# Side-chain replacements in a nanobody against bacterial YaeQ

The target, bacterial YaeQ protein: MAQKATIYKAHINVADMDRHVYLDVPHTVACHPSETHRRLMLRLLAWALNADENLTFTKGMSSTDEPDLWTKSLSDEIELWIDLGLPDEKRIRKASNRAKKVIIFAYGNNAATAWWQQNKSKITQSDNISVIYIDDETLSQLESILARTMQIQLTIESEQAWLTSGETSITITPEWWHR

The starting nanobody, numbered sequentially along the chain: QVQLVESGGGLVQAGGSLRLSCAASGRTGDVLLYGWFRQAQGKEREFVATINVETGKTYYTNSVKGRFTISRDDATNTVYLQMNSLKPEDTAIYYCAALSIRRTGDGQPKRAKFYWGQGTQVTVSS

In silico complex, binder last:
Amino acid sequence: MAQKATIYKAHINVADMDRHVYLDVPHTVACHPSETHRRLMLRLLAWALNADENLTFTKGMSSTDEPDLWTKSLSDEIELWIDLGLPDEKRIRKASNRAKKVIIFAYGNNAATAWWQQNKSKITQSDNISVIYIDDETLSQLESILARTMQIQLTIESEQAWLTSGETSITITPEWWHR
Amino acid sequence: QVQLVESGGGLVQAGGSLRLSCAASGRTGDVLLYGWFRQAQGKEREFVATINVETGKTYYTNSVKGRFTISRDDATNTVYLQMNSLKPEDTAIYYCAALSIRRTGDGQPKRAKFYWGQGTQVTVSS
């Protein structure tokens, strides 16, 4: 039997004091049975950290040709490609060639470290790829706020981020492995 | 709980000036940033200017740089927006805003919240 995606609603308010971006956006996102709750919450965090009126979620895991999030120009050029996880060399090369800028949100503890060692040389040779690491403790805290309907405030100041939802507060200090 | 009351809006001819004021009251000790935003008819609210309470650093949207100045009088908890060389495209409702951050006893953020005033109309005639 095929399992159905679960629909989540996340209203995200972003106050990014570093980029001076202030947005208040309702999202409806589907979580496919093959997607962990951890990955779903990382998708929402990645959106909020890069908030832009034109930043959208894609088909993600169900497409080999799309990132997890992107921005496109009016002429359909990919300006920003965001991948979550540990893309292989072929995927990294595709993203770098198709988009003006690529950000990889790496996670998975020891697997992420091994992936980084394998790919660091090629990633750093490219001039349009950045890598940010999100640790397991942060992801576990994000999972604790997952609900069918969520109200999320993200505030970013001096490269620190504070995410609040109800009574929960999460401090996120992004760890850039490469900028 | 921060209350914000704007004043100083009105009708002005292109090339003119206005000074907006925003009186802040309530729990203002937790405010990290004050700002001015505006909303033209049929458009989304947009950022105009901000001032950081601790550092005094200011930031402006590109369309107002060199024409608008945000400032703050700490003694009176009043935030100002001096608007010079006004253009018809500056016509909007102007809102004062405050970003408040409350922290736990160990310094960790507990809650961040924007507070908004009710707005003051600025109309620039050609």

Every structure and binding outcome described here comes from computation rather than experiment.

Step 1. L33F/N52W alters binder Leu33 in CDR1, which rests against target Met17, and Asn52 in CDR2, which grazes target Met17 and Glu157. Set against the running best, here the starting design, the variant is predicted to bind more weakly. It finds no reliable placement on the target. The added bulk may crowd the area around Met17, but neither replacement can be singled out.

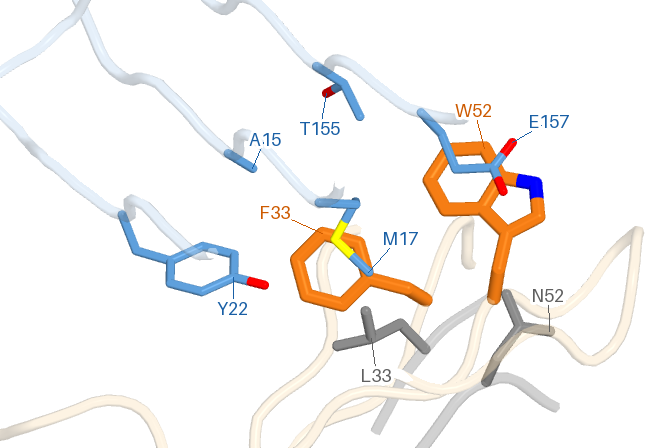
L33F/N52W near target Met17, Tyr22 and Glu157, with old side chains gray, new ones orange and target residues blue. Throughout, dashed lines are the polar contacts of just the one model drawn; the text counts only contacts that most of the models share.

Step 2. R111I removes a CDR3 arginine that hydrogen-bonds to the backbone of target Gly166. Grafting it onto the running best improves the predicted grip, so it is carried forward. Ile111 only brushes target Thr164 and Ser169, while binder Lys110 takes over from Pro109 against target Trp162. The benefit may come from the loop resettling more than from the isoleucine's own contacts.

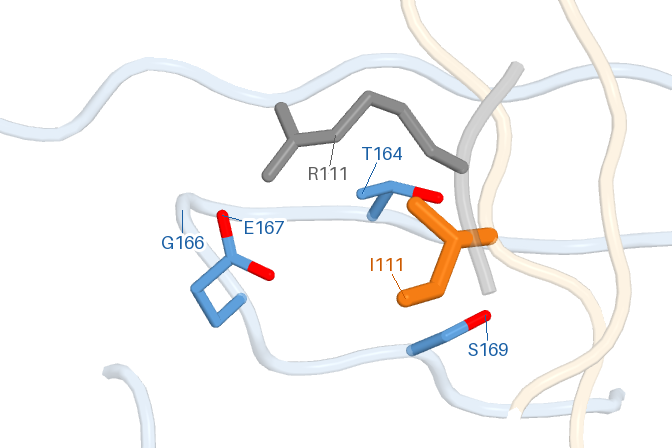
R111I with target Thr164, Gly166, Glu167 and Ser169.

Step 3. P109Y replaces the CDR3 proline that now lies against target Ser169. Predicted affinity stands below that of the running best. The model cannot place this variant with confidence, perhaps because a large, rigid ring fits poorly at this point in the loop.

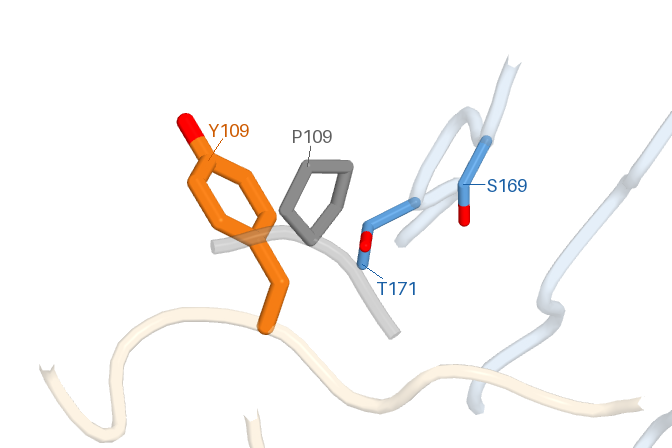
P109Y with target Ser169 and Thr171.

Step 4. Y59V shortens a CDR2 tyrosine that both leans on and hydrogen-bonds to target His20. The binder ends up binding worse in the prediction. Val59 still touches His20 but has no hydroxyl to bond with. The binder shifts, losing the contacts of its Thr50 with target Tyr22 and its Lys110 with target Trp162, and bringing its Glu44 near the like-charged target Glu53. The tyrosine probably helps fix the binder's orientation.

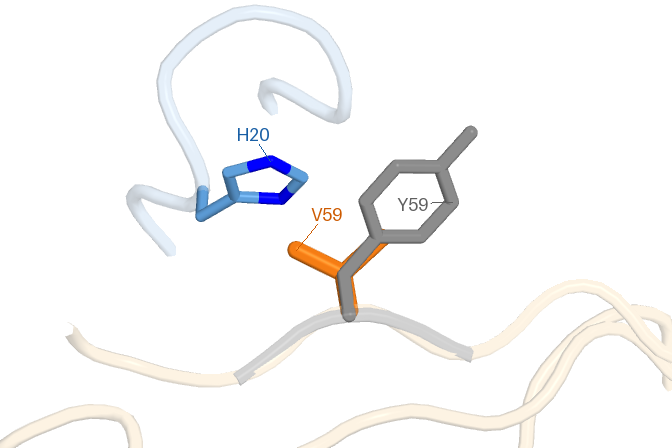
Y59V at target His20, with the old binder overlaid on the new pose.

Step 5. Y59N puts a small polar side chain in place of that same tyrosine against target His20. The predicted verdict is an impaired binder. Asn59 touches His20 without hydrogen-bonding to it, and the binder shifts again, drawing its Phe47 and Thr50 off target Tyr22. Polarity alone seems insufficient without tyrosine's reach and flat ring.

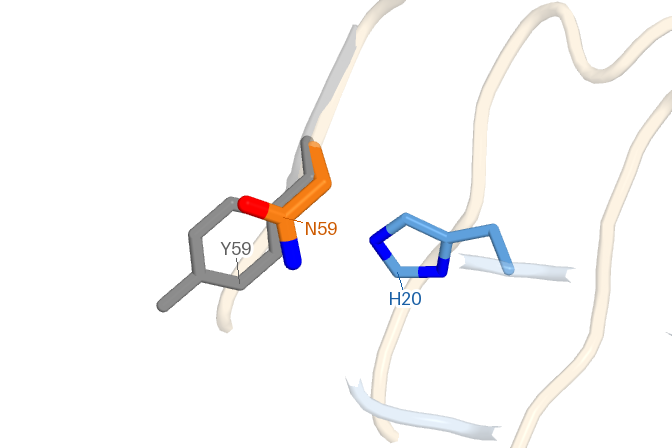
Y59N at target His20, with the old binder overlaid on the new pose.

Step 6. L33W/P109H/F114Y changes binder Leu33, against target Met17 and Tyr22; Pro109, against target Ser169; and CDR3 Phe114, against target Asn13, Ala15 and Gln153. Compared with the running best, the variant is predicted to bind far more weakly. No dependable complex emerges. Each replacement adds bulk at an existing contact, so crowding is plausible, though its source is unresolved.

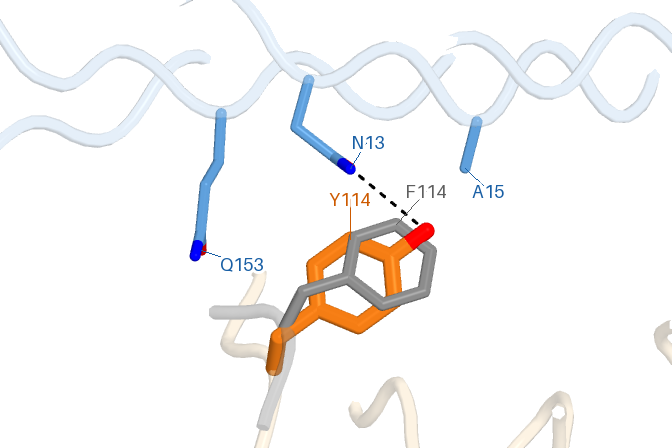
F114Y with target Asn13, Ala15 and Gln153.

Step 7. L33I/Y59G/F114D revisits binder Leu33 on target Met17 and Tyr22, Tyr59 on target His20, and Phe114 on target Asn13, Ala15 and Gln153. Adding these to the running best greatly loosens the predicted grip. The binder's position becomes uncertain. Losing both aromatic rings and putting a charge beside Ala15 could each be costly, but their effects cannot be separated.

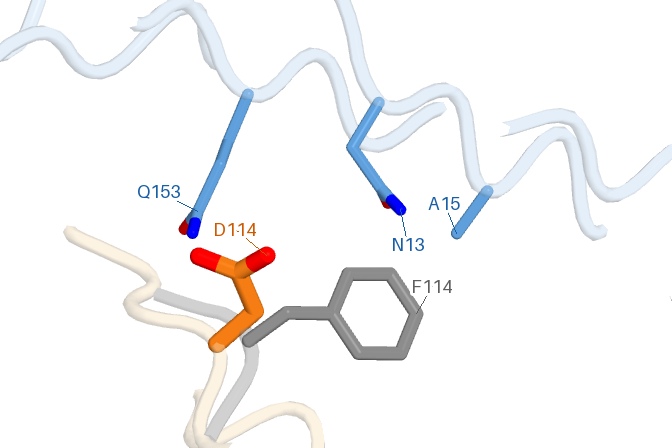
F114D with target Asn13, Ala15 and Gln153, the variant overlaid on the earlier pose.

Step 8. T50K replaces a small CDR2 threonine that sits against target Tyr22. Computed affinity falls below that of the running best. No convincing binding arrangement is found, which suggests that this spot has little room for a longer side chain, particularly a charged one.

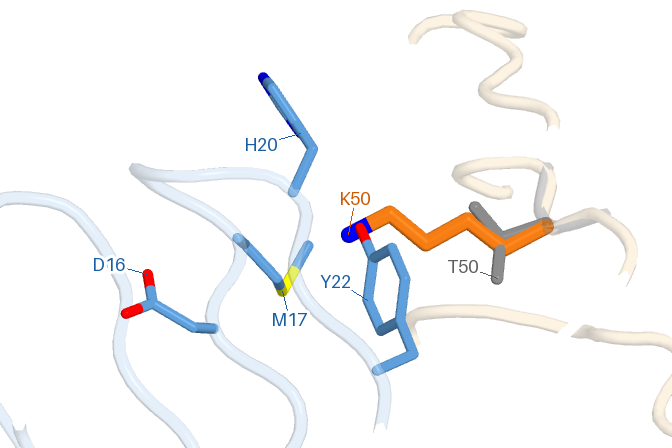
T50K near target Met17, His20 and Tyr22, the variant overlaid on the earlier pose.

Step 9. G107T/P109K/A112F falls entirely in CDR3, where Gly107 has no lasting target contact, Pro109 touches target Ser169, and Ala112 hydrogen-bonds through its backbone to target Thr164. The binder comes out binding far better in the model and becomes the running best. Phe112 keeps the backbone bond and lays its ring against target Thr155 and Trp162, while Thr107 makes no consistent contact and Lys109 skims Ser169. Binder Ile111 and framework Trp116 also reach target Glu167 and Asp24, respectively, although Phe114 leaves target Ala15. Burying nonpolar surface beside Trp162 is a plausible explanation, but the gain belongs to the replacements together.

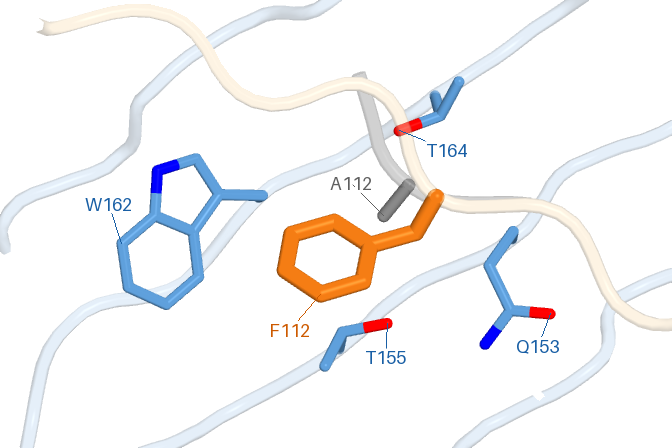
A112F with target Gln153, Thr155, Trp162 and Thr164.

Step 10. E54S/K113R changes Glu54 in CDR2 and Lys113 in CDR3, neither of which touches the target consistently. The predicted verdict is an improved binder, and both replacements are kept. Ser54 stays out of steady contact, whereas Arg113 forms a salt bridge with target Glu167 and a hydrogen bond to the backbone of target Gly166. Arginine's broad guanidinium group suits an acid and a backbone carbonyl lying close together, though Ser54 may also contribute.

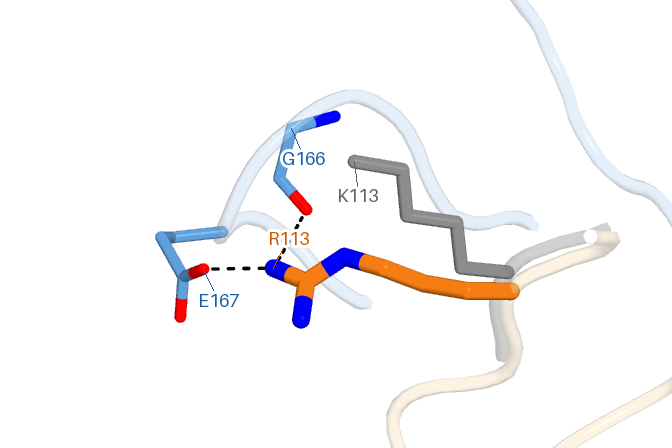
K113R with target Gly166 and Glu167.

Step 11. L33I/F112H alters binder Leu33, now against target Tyr22, and Phe112, which covers target Thr155 and Trp162 and bonds through its backbone to Thr164. Next to the running best, the variant is expected to bind much more weakly. The binder shifts: Ile33 meets target Met17, and His112 trades Trp162 and Thr164 for target Gln153, Leu154 and a hydrogen bond to Thr155. Binder Tyr59 and Arg113 lose their polar bonds to the target. The new contacts apparently fail to make up for these losses, and either replacement could be responsible.

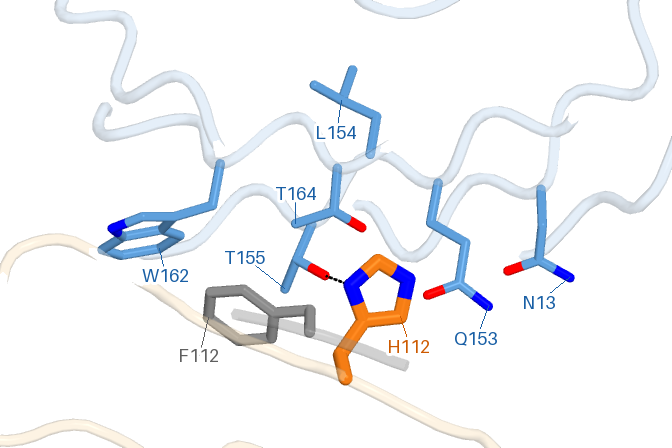
F112H near target Gln153, Leu154, Thr155, Trp162 and Thr164.

Step 12. F112W enlarges the binder ring that lies on target Thr155 and Trp162. Grafting it onto the running best sharply loosens the modelled grip. The variant has no trustworthy pose, suggesting that the space that holds phenylalanine cannot take tryptophan's larger ring system.

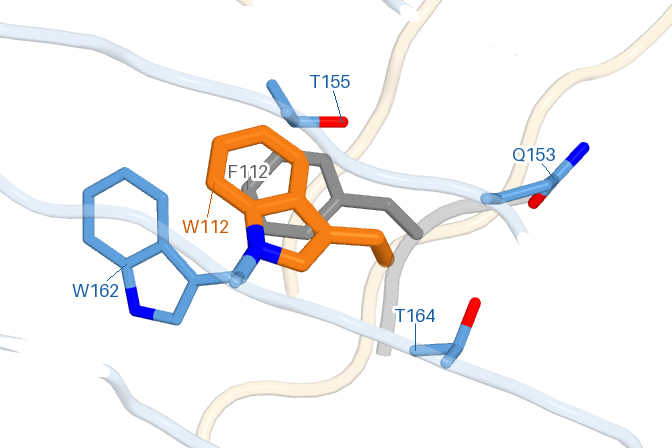
F112W with target Gln153, Thr155, Trp162 and Thr164.

Step 13. L33F, this time alone, replaces the binder leucine against target Tyr22. Predicted affinity stands far below that of the running best. Phe33 contacts target Met17 instead, and binder Tyr59 loses its hydrogen bond to target His20. Leucine's particular shape may help seat the neighbouring CDR2 as well as CDR1.

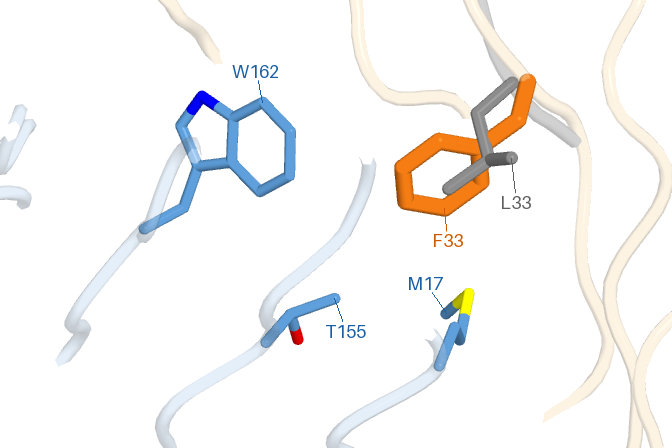
L33F near target Met17, Thr155 and Trp162, with the old binder overlaid on the new pose.

Step 14. T50I swaps the hydroxyl of binder Thr50, which touches target Tyr22, for a larger nonpolar branch. The binder ends up binding far worse in the prediction. It shifts, and Ile50 makes no lasting target contact. Taken with the lysine result, this suggests that the position needs threonine's small size or its hydroxyl.

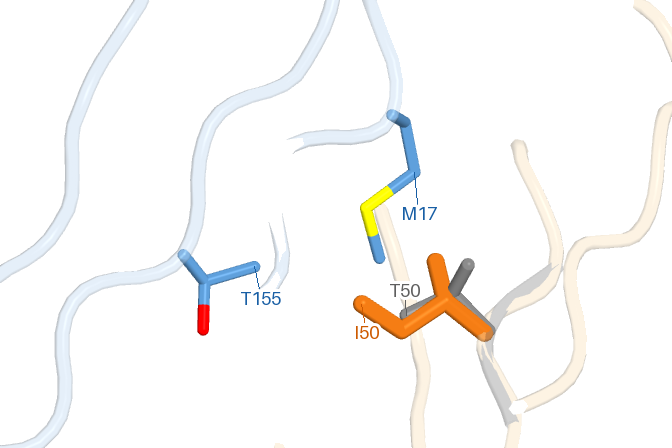
T50I near target Met17 and Thr155, with the old binder overlaid on the new pose.

Step 15. Y59R/K109A/F114M changes binder Tyr59, bonded to target His20; Lys109, against target Ser169; and Phe114, against target Asn13 and Gln153. The computed verdict is a severely impaired binder. Its placement is unresolved. Losing Tyr59 may contribute, as steps 4 and 5 suggest, but the other replacements are not tested alone.

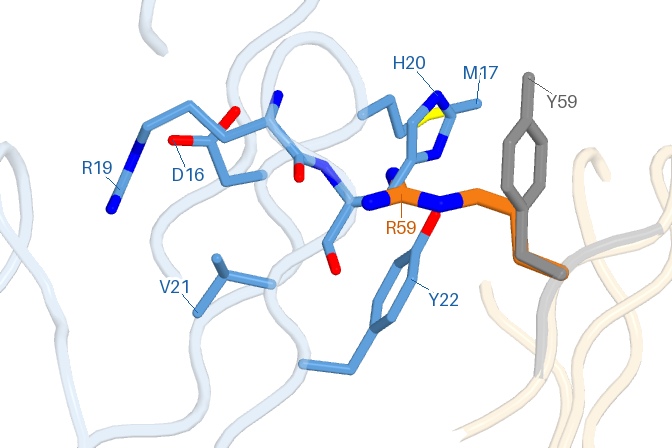
Y59R near target Asp16, Arg19, His20 and Tyr22, the variant overlaid on the earlier pose.

Step 16. Y59E/F112L/R113S replaces binder Tyr59 at target His20, Phe112 at target Thr155 and Trp162, and Arg113 at target Gly166 and Glu167. Against the running best, the variant is predicted to bind far more weakly. The model settles on no clear complex. Giving up aromatic packing and a salt bridge at once probably removes too much of the interface.

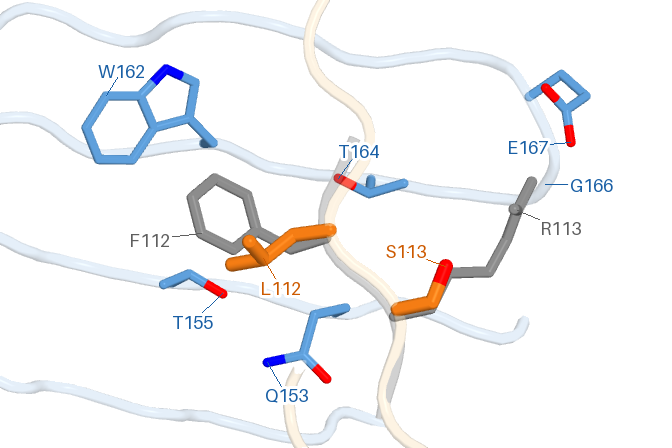
F112L/R113S near target Thr155, Trp162, Gly166 and Glu167, the variant overlaid on the earlier pose.

Step 17. L33Y/L99I alters binder Leu33, against target Tyr22, and CDR3 Leu99, which lightly touches target Ala15, Met17, Gln153 and Thr155. Adding the pair to the running best greatly loosens the predicted grip. No reliable pose results. A ring at position 33 may be the difficulty, as in step 13, while the effect of Ile99 remains unknown.

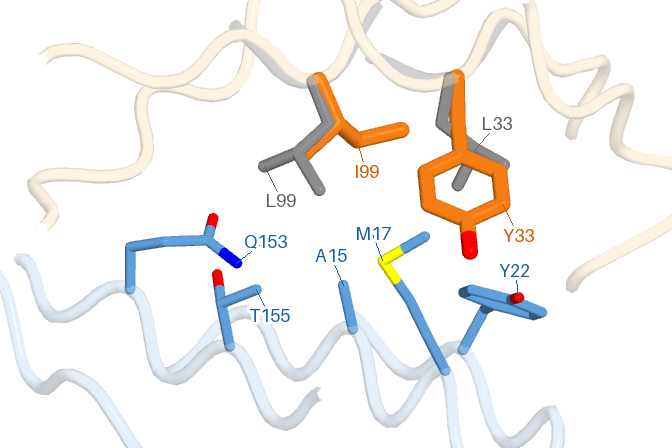
L33Y/L99I near target Ala15, Met17, Tyr22, Gln153 and Thr155, the variant overlaid on the earlier pose.

The best design overall comes from step 10 and carries E54S/G107T/P109K/R111I/A112F/K113R. Its interface is modelled with confidence, and it is predicted to bind far better than the start.

Its sequence: QVQLVESGGGLVQAGGSLRLSCAASGRTGDVLLYGWFRQAQGKEREFVATINVSTGKTYYTNSVKGRFTISRDDATNTVYLQMNSLKPEDTAIYYCAALSIRRTGDTQKKIFRFYWGQGTQVTVSS

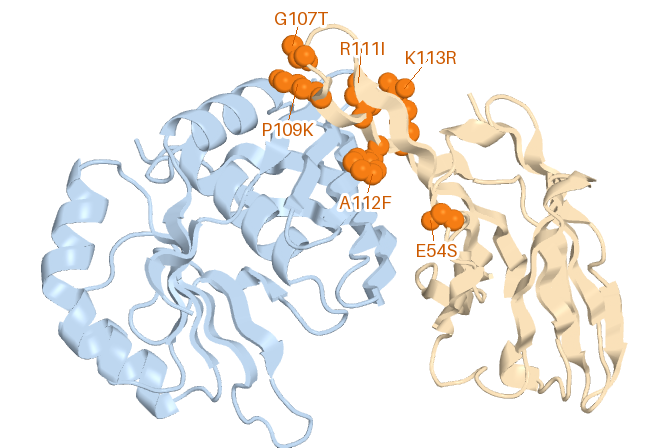
The final complex, with the target pale blue, the binder pale orange and side chains that differ from the start as orange spheres.

Around target Met17, His20 and Tyr22, the predictions favor keeping the starting residues. Binder Leu32 covers Met17, while Leu33, Phe37, Phe47 and Thr50 gather on Tyr22, and Tyr59 supplies both a ring and a hydrogen bond to His20. They argue against aromatics at binder position 33, larger side chains at 50 and shorter ones at 59.

Along target Trp162 to Ser169, the predictions favor a CDR3 that combines backbone hydrogen bonds, from binder Lys110 and Phe112, with well-matched side chains. That means isoleucine at 111, phenylalanine rather than tryptophan at 112 against target Thr155 and Trp162, and arginine at 113 facing target Glu167, with tyrosine best avoided at 109. Binder Phe114, on target Asn13 and Gln153, and Trp116, on target Asp24, complete the interface. The support for Phe114 and Arg113 comes only from combined replacements, so it is less certain. Overall, the predictions favor adding close-fitting contacts through CDR3 while leaving the packing around target His20 and Tyr22 undisturbed.